An antibody Fv against an SCP2 domain-containing protein

How do you hold on to a surface that is part grease and part charge? At this site on an SCP2 domain-containing protein, helices presented methionines and a phenylalanine, while the neighboring loops and strand offered lysines, serines and glycines. An antibody had to cover the nonpolar side chains without stranding the polar groups beside them.

Here is the target: MNAKEKLRALVEKMNREPAHIAEEKDRVFQFDLKESGSIQVQFKDGKAYMIEEATEEPNVTLKMNDESFIKMLNDDLNTTMAFMSGKLKVDGSMGLAMKLQQLVKEYKEVS

And here is the starting Fv: VH: DVQLQESGPSLVKPSQTLSLTCSVTGDSVADSRWSWIRKFPGNRLEYMGYVDFDGDTYYNPSLKSRISITRDTSKNQYYLDLNSVTTEDTATYYCANGPGLYWGQGTLVTVSA VL: DIVLTQSPATLSVTPGNSVSLSCRASQSVEFLLHWYQQKSHESPRLLIKAASDRASGIPSRFSGSGSGTDFTLSINSVETEDFGMYFCQQFGKKPYTFGGGTKLEIK

Structure prediction before any mutation:
Amino acid sequence: MNAKEKLRALVEKMNREPAHIAEEKDRVFQFDLKESGSIQVQFKDGKAYMIEEATEEPNVTLKMNDESFIKMLNDDLNTTMAFMSGKLKVDGSMGLAMKLQQLVKEYKEVS
Amino acid sequence: DVQLQESGPSLVKPSQTLSLTCSVTGDSVADSRWSWIRKFPGNRLEYMGYVDFDGDTYYNPSLKSRISITRDTSKNQYYLDLNSVTTEDTATYYCANGPGLYWGQGTLVTVSA
Amino acid sequence: DIVLTQSPATLSVTPGNSVSLSCRASQSVEFLLHWYQQKSHESPRLLIKAASDRASGIPSRFSGSGSGTDFTLSINSVETEDFGMYFCQQFGKKPYTFGGGTKLEIK
């Protein structure tokens, strides 16, 4: 239910059904969450790792409040509109932020 | 839908501080980027600055240290203070969501002795 | 600061005809450009977001295209309600900047 629990569930799902992340380049996504602090997801060798202490160099950092993050993980946030309205701040490539949205959408169909 | 409404004085004397309030409905001031934009006589628009969901601010360097943008999340309002105004600050002032996704109605502020 | 140059400054058109308005940026803003309409005594109205995405409630006769430095707003079959000012705005690099505007007026 909280942001960390939601992200952990997604990362576990990705590793159970790795088809959608198998061709992802090695990258580090950082999430700077207003209430929960900084968390990372590392994609490495077709697997995903949740890193709760932001120790890796990120390729992209997404800044938002916890409520918006939970909506994003539920595929309930229009990422483009959130960026335009400032609910989402992106340090790095907007293309990577959009790729994350695509992955979330693909994993919505995975049990 | 998001609605914004400016309020404040329409006449300010030179050297005083221009202070405006933006009241927001349909979204939380705590959740997005909230901007001030002004339109000078002659149709020139200037982006003044913003306050973000995390409390960070940005101010256009053209305003130097004269500008301050603050918010009160309990009232769902955010504010513009522009210090040491001159007649060149006469403009219609708008509050806006993000870079301009939604705009207030605008308020004309005249700086005159 | 990124300078946006809008052309023409004034465009006279007979209702029913189509027009294109130009916005050129002094450096690339990728797709991070909005188009606004402003009629007399009104606030600006978002028409096209992020170069090409029509905003909610905007008629399909409005469309946007372009990326990088060259952007176009097209209005097919101009209606009398379309007359007024049109501004582009980049939000790719701070400070965000606006073009000088194009006035669309009846011929």
């Amino acid at each position: 239910m909280n942001a960390k629990e939601k992200l952990r569930a997604l990362v576990e799902k990705m590793n159970r059904e790795p088809a959608h992340i198998a061709e992802e380049k090695d990258r580090v996504f950082q999430f700077d969450l207003k209430e929960s602090g900084s968390i990372q997801v590392q994609f490495k060798d077709g697997k995903a790792y949740m890193i709760e202490e932001a120790t890796e160099e990120p390729n992209v950092t997404l800044k938002m409040n916890d409520e918006s993050f939970i909506k994003m993980l539920n595929d309930d946030l229009n990422t483009t509109m959130a960026f335009m309205s400032g609910k989402l701040k992106v340090d790095g490539s907007m293309g990577l932020a959009m790729k994350l949205q695509q992955l979330v959408k693909e994993y919505k169909e995975v049990s | 839908d998001v609605q914004l409404q400016e309020s404040g004085p329409s006449l300010v004397k030179p050297s005083q501080t221009l202070s405006l309030t933006c009241s927001v409905t349909g979204d939380s001031v705590a959740d997005s980027r909230w901007s001030w934009i002004r339109k000078f006589p002659g149709n020139r628009l200037e982006y003044m600055g913003y306050v973000d969901f995390d409390g960070d601010t940005y101010y256009n360097p053209s305003l130097k240290s004269r500008i301050s943008i603050t918010r009160d999340t309990s009232k769902n309002q955010y504010y513009l203070d522009l210090n040491s105004v001159t007649t060149e600050d006469t403009a219609t002032y708008y509050c806006a969501n993000g870079p301009g996704l939604y705009w207030g109605q605008g308020t004309l502020v005249t700086v005159s002795a | 600061d990124i300078v946006l140059t809008q052309s023409p400054a004034t465009l006279s058109v007979t209702p029913g005809n189509s027009v294109s308005l130009s916005c050129r940026a002094s450096q690339s803003v990728e797709f991070l450009l909005h188009w606004y309409q402003q009629k007399s005594h009104e606030s600006p109205r978002l028409l096209i977001k992020a170069a090409s995405d029509r905003a909610s409630g905007i008629p399909s006769r409005f469309s946007g295209s372009g990326s990088g430095t060259d952007f176009t707003l097209s209005i097919n079959s101009v209606e009398t309600e379309d007359f007024g000012m049109y501004f582009c705005q980049q939000f790719g690099k701070k400070p965000y900047t606006f073009g000088g505007g194009t006035k669309l007026e009846i011929k």

Numbering runs sequentially along each chain, with no antibody scheme applied. Every structure here was computed, and every effect on binding was a model's judgment of the interface, never a measurement.

At the start, the heavy chain faced the target's stretch from Met84 to Lys89, with heavy-chain Asp52, Asp54 and Asp56 all salt-bridged to that last lysine. Light-chain Lys49 lay against the target's Met81.

1. We begin with two heavy-chain swaps, serine in place of Ala30 in CDR-H1 and threonine in place of Pro99 in CDR-H3. The calculation favored the pair, and it became the current lead. The alanine had grazed the target's Lys34 and Asn65, and the serine held no lasting contact. The proline had only brushed the target's Met84, whereas the threonine packed against it and hydrogen-bonded to its backbone through both main chain and side chain. Threonine has an amide hydrogen and a hydroxyl that proline lacks, a plausible source of the gain, though the swaps were not separated.

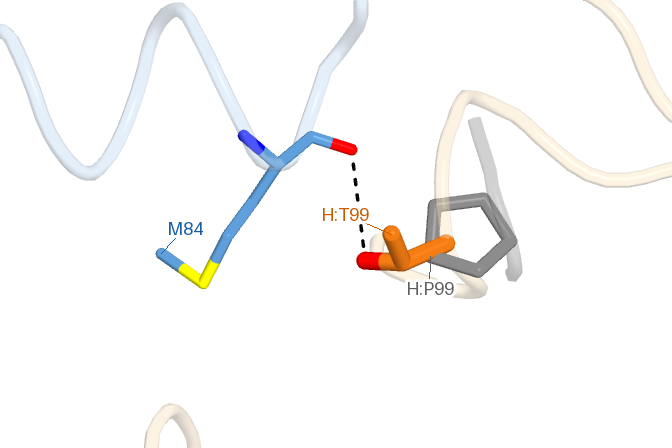
Threonine in place of heavy-chain Pro99 near the target's Met84, with the old side chain gray, the new one orange and target residues blue. In every panel, a dashed line is a polar contact in that particular model; the description keeps to bonds found in a majority of the models.

2. Threonine in place of heavy-chain Phe53, in CDR-H2, scored below the current lead. The ring had rested on the target's Lys63, Met64, Lys87 and Lys89, while the threonine just skimmed Ser85 and Gly86. Heavy-chain Asp27 and Ser32 also lost their polar links to the target's Lys87. In this setting, the smaller residue apparently gave up useful packing.

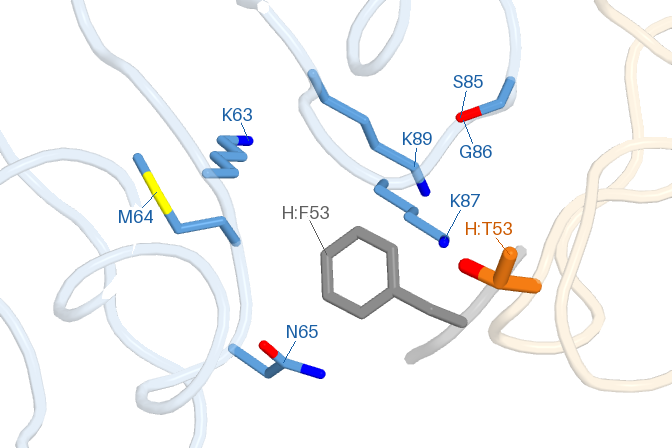
Threonine in place of heavy-chain Phe53, with the target's Lys63, Met64, Asn65, Ser85, Gly86, Lys87 and Lys89.

3. Next came threonine in place of heavy-chain Ser30 and glutamine in place of heavy-chain Leu101, a combination predicted to destabilize the complex. Position 30 stayed out of steady contact. The leucine, in CDR-H3, had packed on the target's Met84 and Ser85; the glutamine did not, and heavy-chain Thr99 lost its side-chain hydrogen bond. A polar amide may be a poor neighbor for methionine.

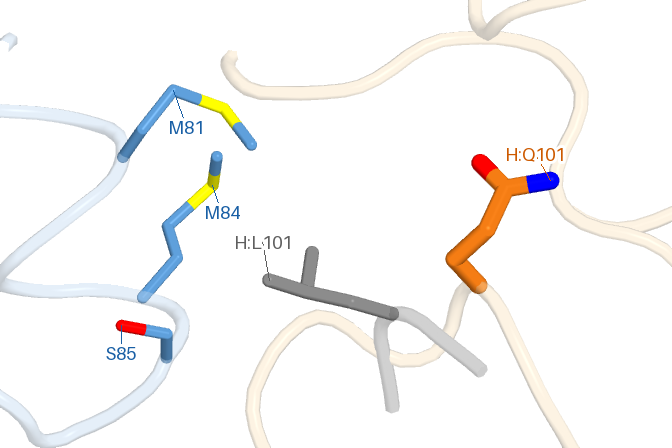
Glutamine in place of heavy-chain Leu101, with the target's Met81, Met84 and Ser85.

4. This variant had asparagine in place of heavy-chain Ser32, threonine in place of heavy-chain Gly98 and tryptophan in place of light-chain Phe31. It scored far below the current lead. Locally, things looked attractive. In CDR-L1, the tryptophan kept the phenylalanine's packing on the target's Met94, added Gly95 and Met98, and hydrogen-bonded to Thr80. The new threonine bonded to the target's Met84 backbone. But the asparagine dropped the serine's bond to the target's Lys87, the pose moved, and heavy-chain Arg33 lost its backbone bond to the target's Ser85. The added bulk may have cost the overall fit.

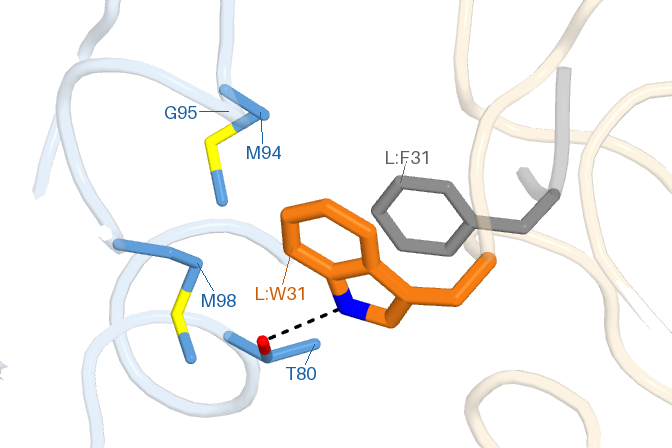
Tryptophan in place of light-chain Phe31, with the target's Thr80, Met94, Gly95 and Met98.

5. Histidine in place of heavy-chain Gly98, together with tryptophan in place of light-chain Lys49, was strongly disfavored by the calculation. The glycine had sat at the edge of the target's Met84 and Ser85, and the framework lysine had packed on Met81 and Met84. The model found no reliable pose for the variant, so crowding by the two rings is only a guess.

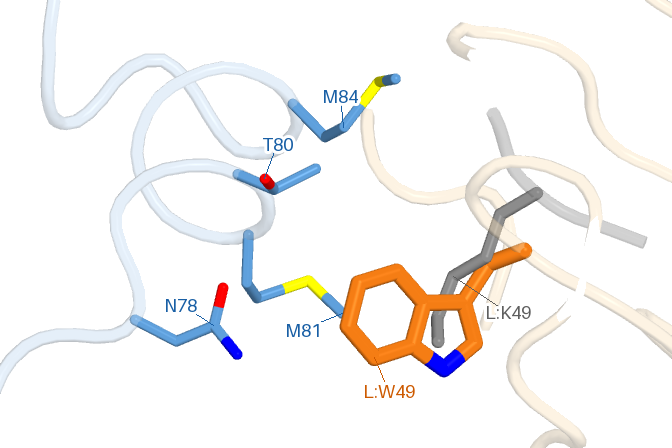
Tryptophan in place of light-chain Lys49, with the target's Asn78, Thr80, Met81 and Met84.

6. With isoleucine in place of heavy-chain Val29, phenylalanine in place of heavy-chain Thr99 and serine in place of light-chain Gly92, the design scored below the current lead. Only position 99 steadily touched the target. The phenylalanine kept the main-chain bond to the target's Met84 and packed on both Phe83 and Met84, but it had no hydroxyl for the second hydrogen bond. Extra nonpolar contact perhaps could not repay that loss.

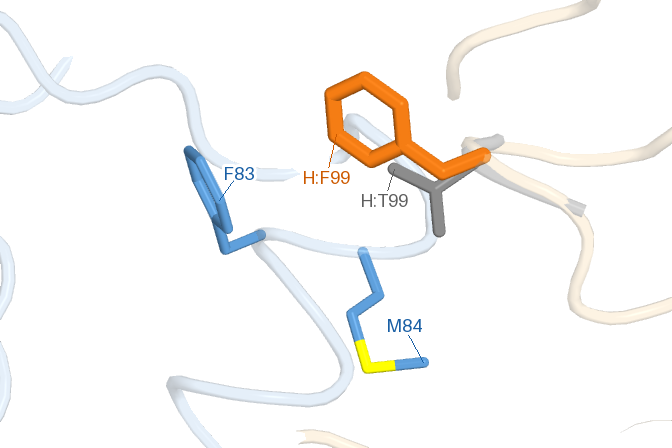
Phenylalanine in place of heavy-chain Thr99, with the target's Phe83 and Met84.

7. In the light chain, arginine in place of His34 and threonine in place of Phe91 were predicted to destabilize the complex severely. The histidine, in CDR-L1, had lain against the target's Met84, and the phenylalanine, in CDR-L3, against Phe83 and Met84. No trustworthy pose emerged. Trading two rings for a charge and a small polar group probably suited this greasy patch badly.

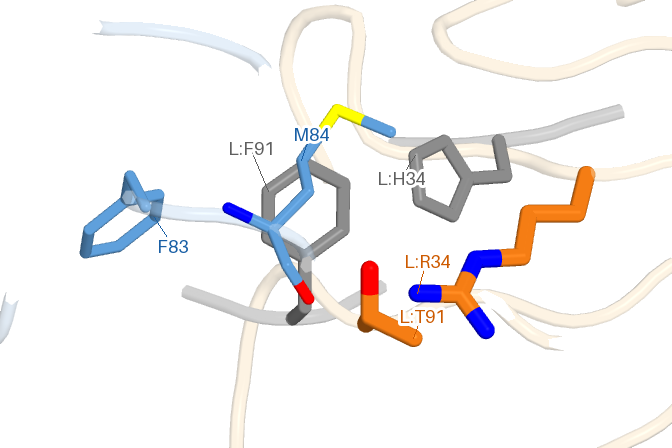
Threonine in place of light-chain Phe91 and arginine in place of light-chain His34, with the target's Phe83 and Met84.

8. Now take three heavy-chain swaps: serine in place of Trp34, histidine in place of Tyr58 and alanine in place of Gly98. This variant scored above the current lead and replaced it, carrying all three forward. Positions 34 and 58 had no steady target contact before or after, and the alanine, like the glycine, only grazed the target's Met84 and Ser85. Elsewhere, heavy-chain Arg33 gained packing on the target's Ser85, heavy-chain Phe53 on Gly86, and light-chain Glu30 on Ser93. Polar links to the target's Lys87 disappeared. The loops may have settled differently, but the contacts did not single out a cause.

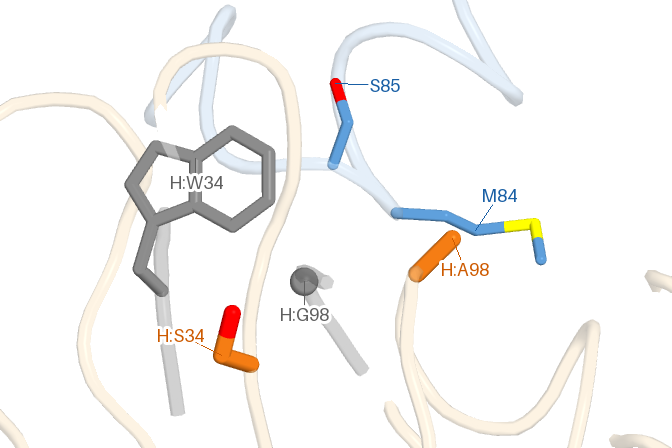
Alanine in place of heavy-chain Gly98 and serine in place of heavy-chain Trp34, with the target's Met84 and Ser85.

9. The calculation strongly disfavored leucine in place of heavy-chain Arg33, in CDR-H1. The arginine had packed on the target's Ser85 and bonded to it, backbone to backbone. The leucine made those contacts with Gly86 instead, one residue along. The pose shifted, and heavy-chain Asp54 and Asp56 lost their salt bridges to the target's Lys89. So a side chain could matter even where the hydrogen bond belonged to the backbone, presumably by setting the alignment.

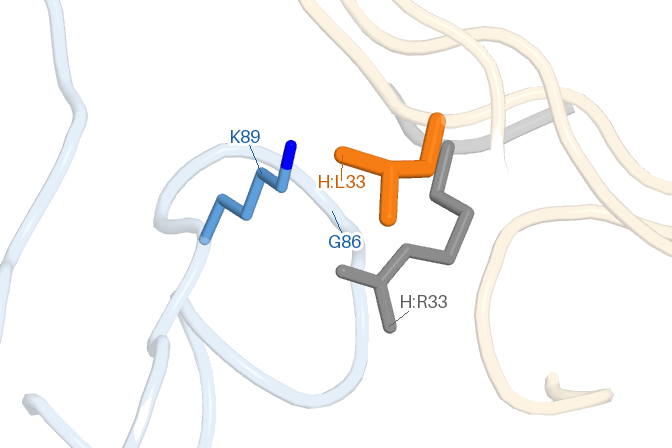
Leucine in place of heavy-chain Arg33, with the old binder laid onto the new pose and the target's Gly86 and Lys89 drawn.

10. Proline in place of heavy-chain Thr99, aspartate in place of light-chain Glu30 and proline in place of light-chain Phe91 together scored far below the current lead. The threonine and phenylalanine had both held the target's Met84, and the glutamate had hydrogen-bonded to Ser93 and the backbone of Met94 and Gly95. With all three disturbed and no dependable pose, the blame could not be divided.

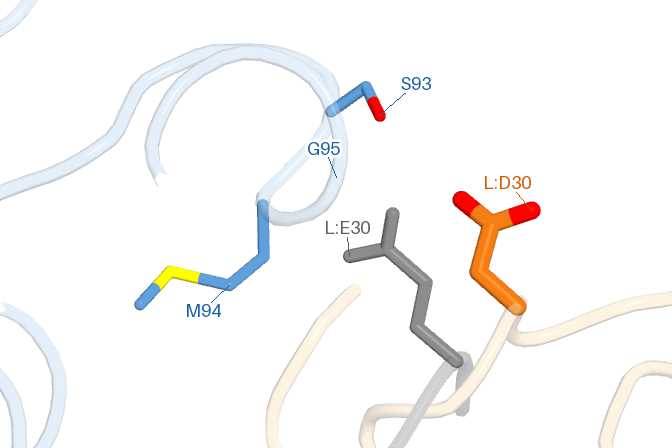
Aspartate in place of light-chain Glu30, with the target's Ser93, Met94 and Gly95.

11. What about tryptophan in place of light-chain Phe91, on its own? It was predicted to destabilize the complex greatly. The larger ring still packed on the target's Phe83 and Met84 and even reached Thr80. However, light-chain Glu30 lost its packing on the target's Ser93 and Met94 and its bond to the Met94 backbone. The indole seems to have won its extra contact at the expense of the neighboring loop.

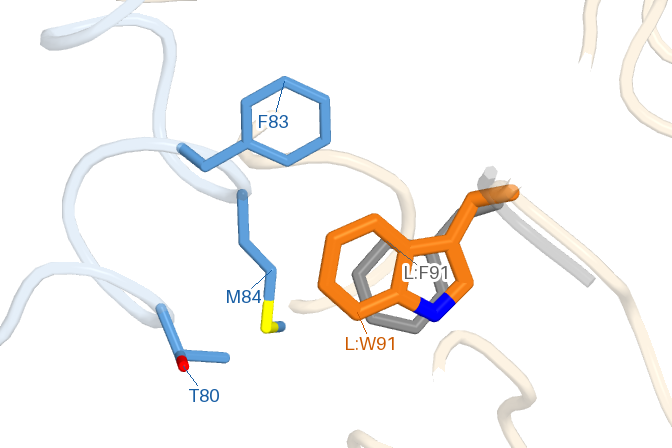
Tryptophan in place of light-chain Phe91, with the target's Thr80, Phe83 and Met84.

12. Glycine in place of heavy-chain Asp31, glycine in place of heavy-chain Asp52 and asparagine in place of light-chain Lys49 were heavily disfavored as a set. Position 31 was marginal either way. Position 52 lost its salt bridge to the target's Lys89, and the asparagine merely brushed Met84 where the lysine had packed on Met81. Either loss could have mattered, as could the looseness of two new glycines.

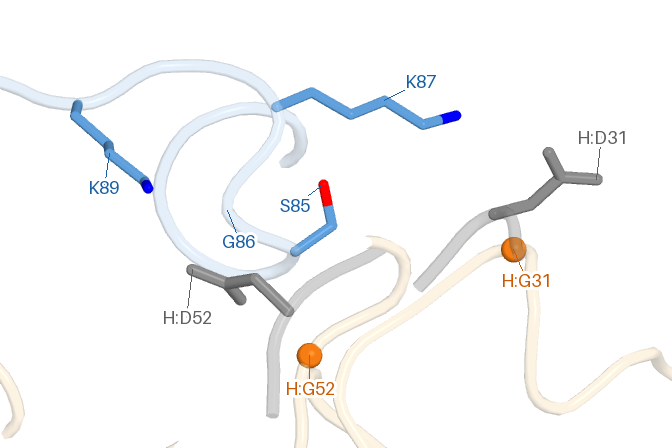
Glycines in place of heavy-chain Asp52 and Asp31, with the target's Ser85, Gly86, Lys87 and Lys89.

13. Lysine in place of light-chain Phe91 scored far below the current lead. The ring that had covered the target's Phe83 and Met84 was gone, and the model could not place the variant with confidence. A flexible, charged chain was probably a poor substitute. Taken with the tryptophan result, this suggested that both size and nonpolar character counted here.

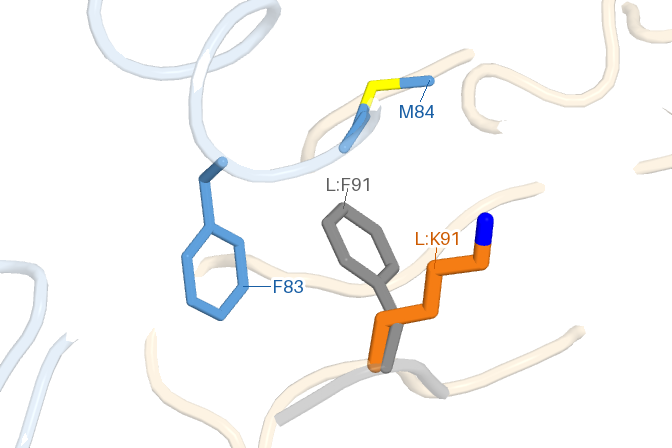
Lysine in place of light-chain Phe91, with the variant laid onto the earlier design's pose and the target's Phe83 and Met84 drawn.

14. Aspartate in place of light-chain Glu30, this time alone, was strongly disfavored by the calculation. The glutamate had reached from CDR-L1 to hydrogen-bond with the target's Ser93 and the backbone of Met94 and Gly95. The aspartate only grazed those residues. Notice that the charge was the same and just one methylene was missing, so reach was the likely issue.

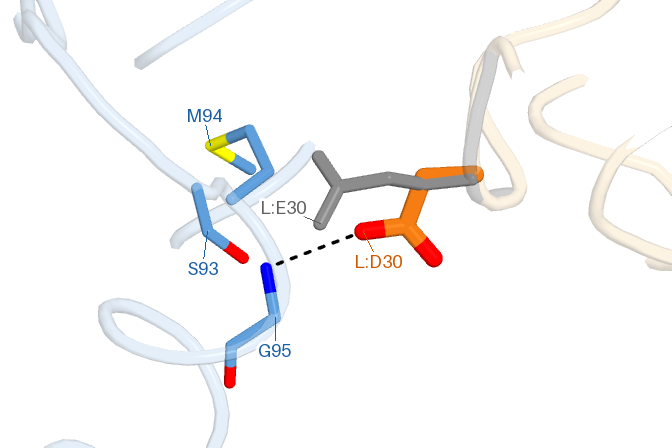
Aspartate in place of light-chain Glu30, with the target's Ser93, Met94 and Gly95.

15. Serine in place of heavy-chain Ala98, valine in place of heavy-chain Leu101 and leucine in place of light-chain Phe31 were predicted to destabilize the complex markedly. The serine gained packing on the target's Ser85, and position 101 remained peripheral. The new leucine kept the phenylalanine's contact with the target's Met98 but lost Met94, while light-chain Leu32 came away from the target's Phe83. Thinner cover over these nonpolar residues was one plausible cause.

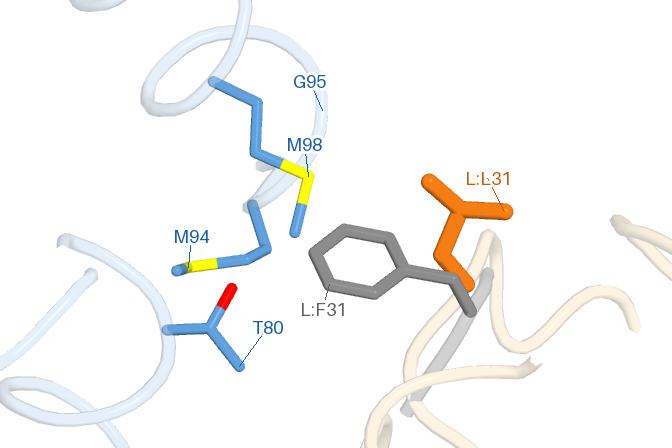
Leucine in place of light-chain Phe31, with the target's Thr80, Met94, Gly95 and Met98.

16. A variant with leucine in place of heavy-chain Arg33 and tyrosine in place of heavy-chain Asp56 scored far below the current lead. Again the leucine packed on the target's Gly86 and gave up the arginine's hold on Ser85. The uncharged tyrosine lost the salt bridge to the target's Lys89 and found no steady partner. Since the leucine alone had been strongly disfavored, the tyrosine's share was unclear.

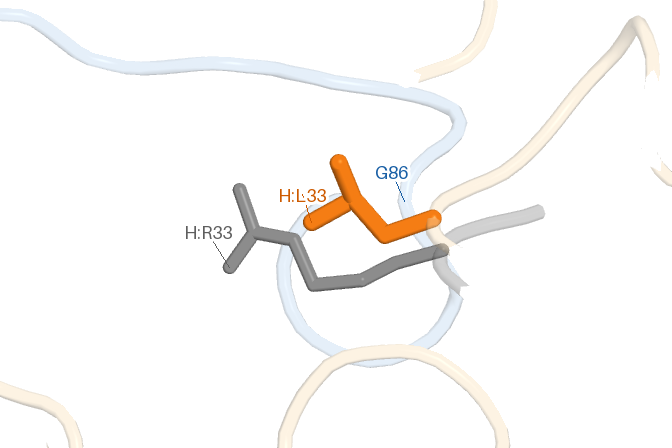
Leucine in place of heavy-chain Arg33, with the old binder laid onto the new pose and the target's Gly86 drawn.

17. Then came aspartate in place of heavy-chain Ser32, asparagine in place of heavy-chain Phe53 and threonine in place of light-chain Phe31. The calculation disfavored them sharply. The serine had skimmed the target's Ser85, the heavy-chain ring had packed on Gly86 and Lys87, and the light-chain ring on Met94 and Met98. The variant's pose was too uncertain to show which change mattered.

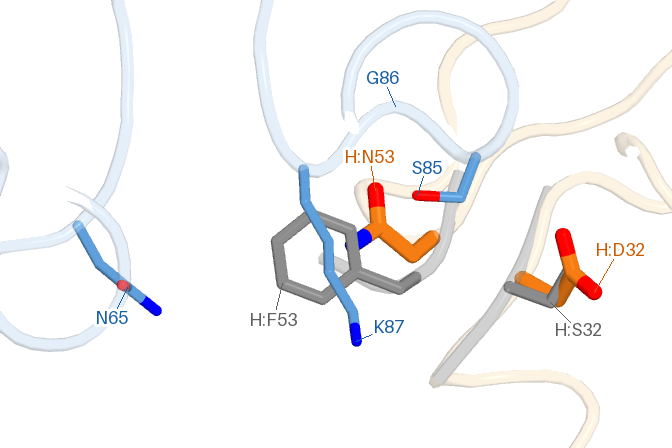
Asparagine in place of heavy-chain Phe53 and aspartate in place of heavy-chain Ser32, with the target's Asn65, Ser85, Gly86 and Lys87.

18. Threonine in place of heavy-chain Phe53, now on the lead from variant 8, was predicted to stabilize the complex and was kept. The ring had packed on the target's Gly86 and Lys87, and the threonine only brushed Ser85 and Gly86. Heavy-chain Leu101 gained packing on the target's Met81, while light-chain Glu30 lost its packing on Met94. Remember that this same swap was disfavored in variant 2. There the ring had a broader footprint, so it may now have been cheaper to lose, although the contacts did not fully explain the gain.

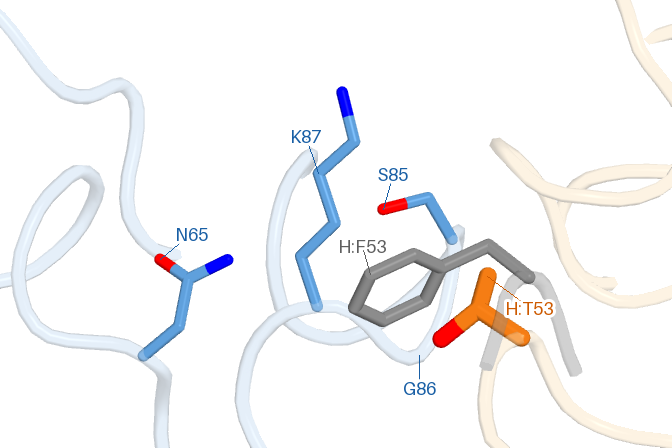
Threonine in place of heavy-chain Phe53, with the target's Asn65, Ser85, Gly86 and Lys87.

That variant was the best overall, scoring far above the start with a confidently predicted interface. It carried heavy-chain Ser30, Ser34, Thr53, His58, Ala98 and Thr99, and an unchanged light chain.

Here is its sequence: VH: DVQLQESGPSLVKPSQTLSLTCSVTGDSVSDSRSSWIRKFPGNRLEYMGYVDTDGDTHYNPSLKSRISITRDTSKNQYYLDLNSVTTEDTATYYCANATGLYWGQGTLVTVSA VL: DIVLTQSPATLSVTPGNSVSLSCRASQSVEFLLHWYQQKSHESPRLLIKAASDRASGIPSRFSGSGSGTDFTLSINSVETEDFGMYFCQQFGKKPYTFGGGTKLEIK

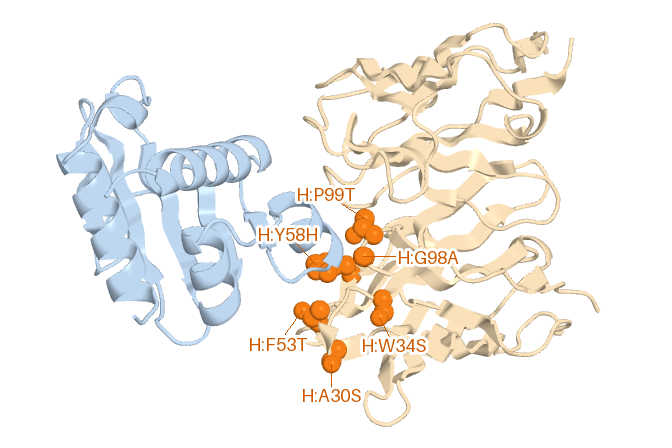
The whole final complex, with the target pale blue, the binder pale orange and side chains that differ from the start as orange spheres.

So what did this target want? On its nonpolar face, the predictions favored a fitted cover: light-chain Phe91 over the target's Phe83 and Met84, and light-chain Phe31 over Met94 and Met98. Light-chain Leu32, His34 and Lys49 and heavy-chain Leu101 completed that packing. Among the polar contacts, they favored light-chain Glu30, long enough to reach the target's Ser93 to Gly95, and heavy-chain Arg33, aligned with the target's Ser85. The best design also had a small hydrogen-bond donor, heavy-chain Thr99, at the target's Met84 backbone, and heavy-chain Asp52, Asp54 and Asp56 around the target's Lys89, though none of these was tested alone.

The predictions argued against a larger or charged residue at light-chain 91, a shorter acid at light-chain 30 and leucine at heavy-chain 33. At heavy-chain 53, the preferred side chain depended on the rest of the design. Throughout, preserving the hydrogen bonds and packing around the target's Met84 and Met94 was a better guide to predicted binding than adding bulk.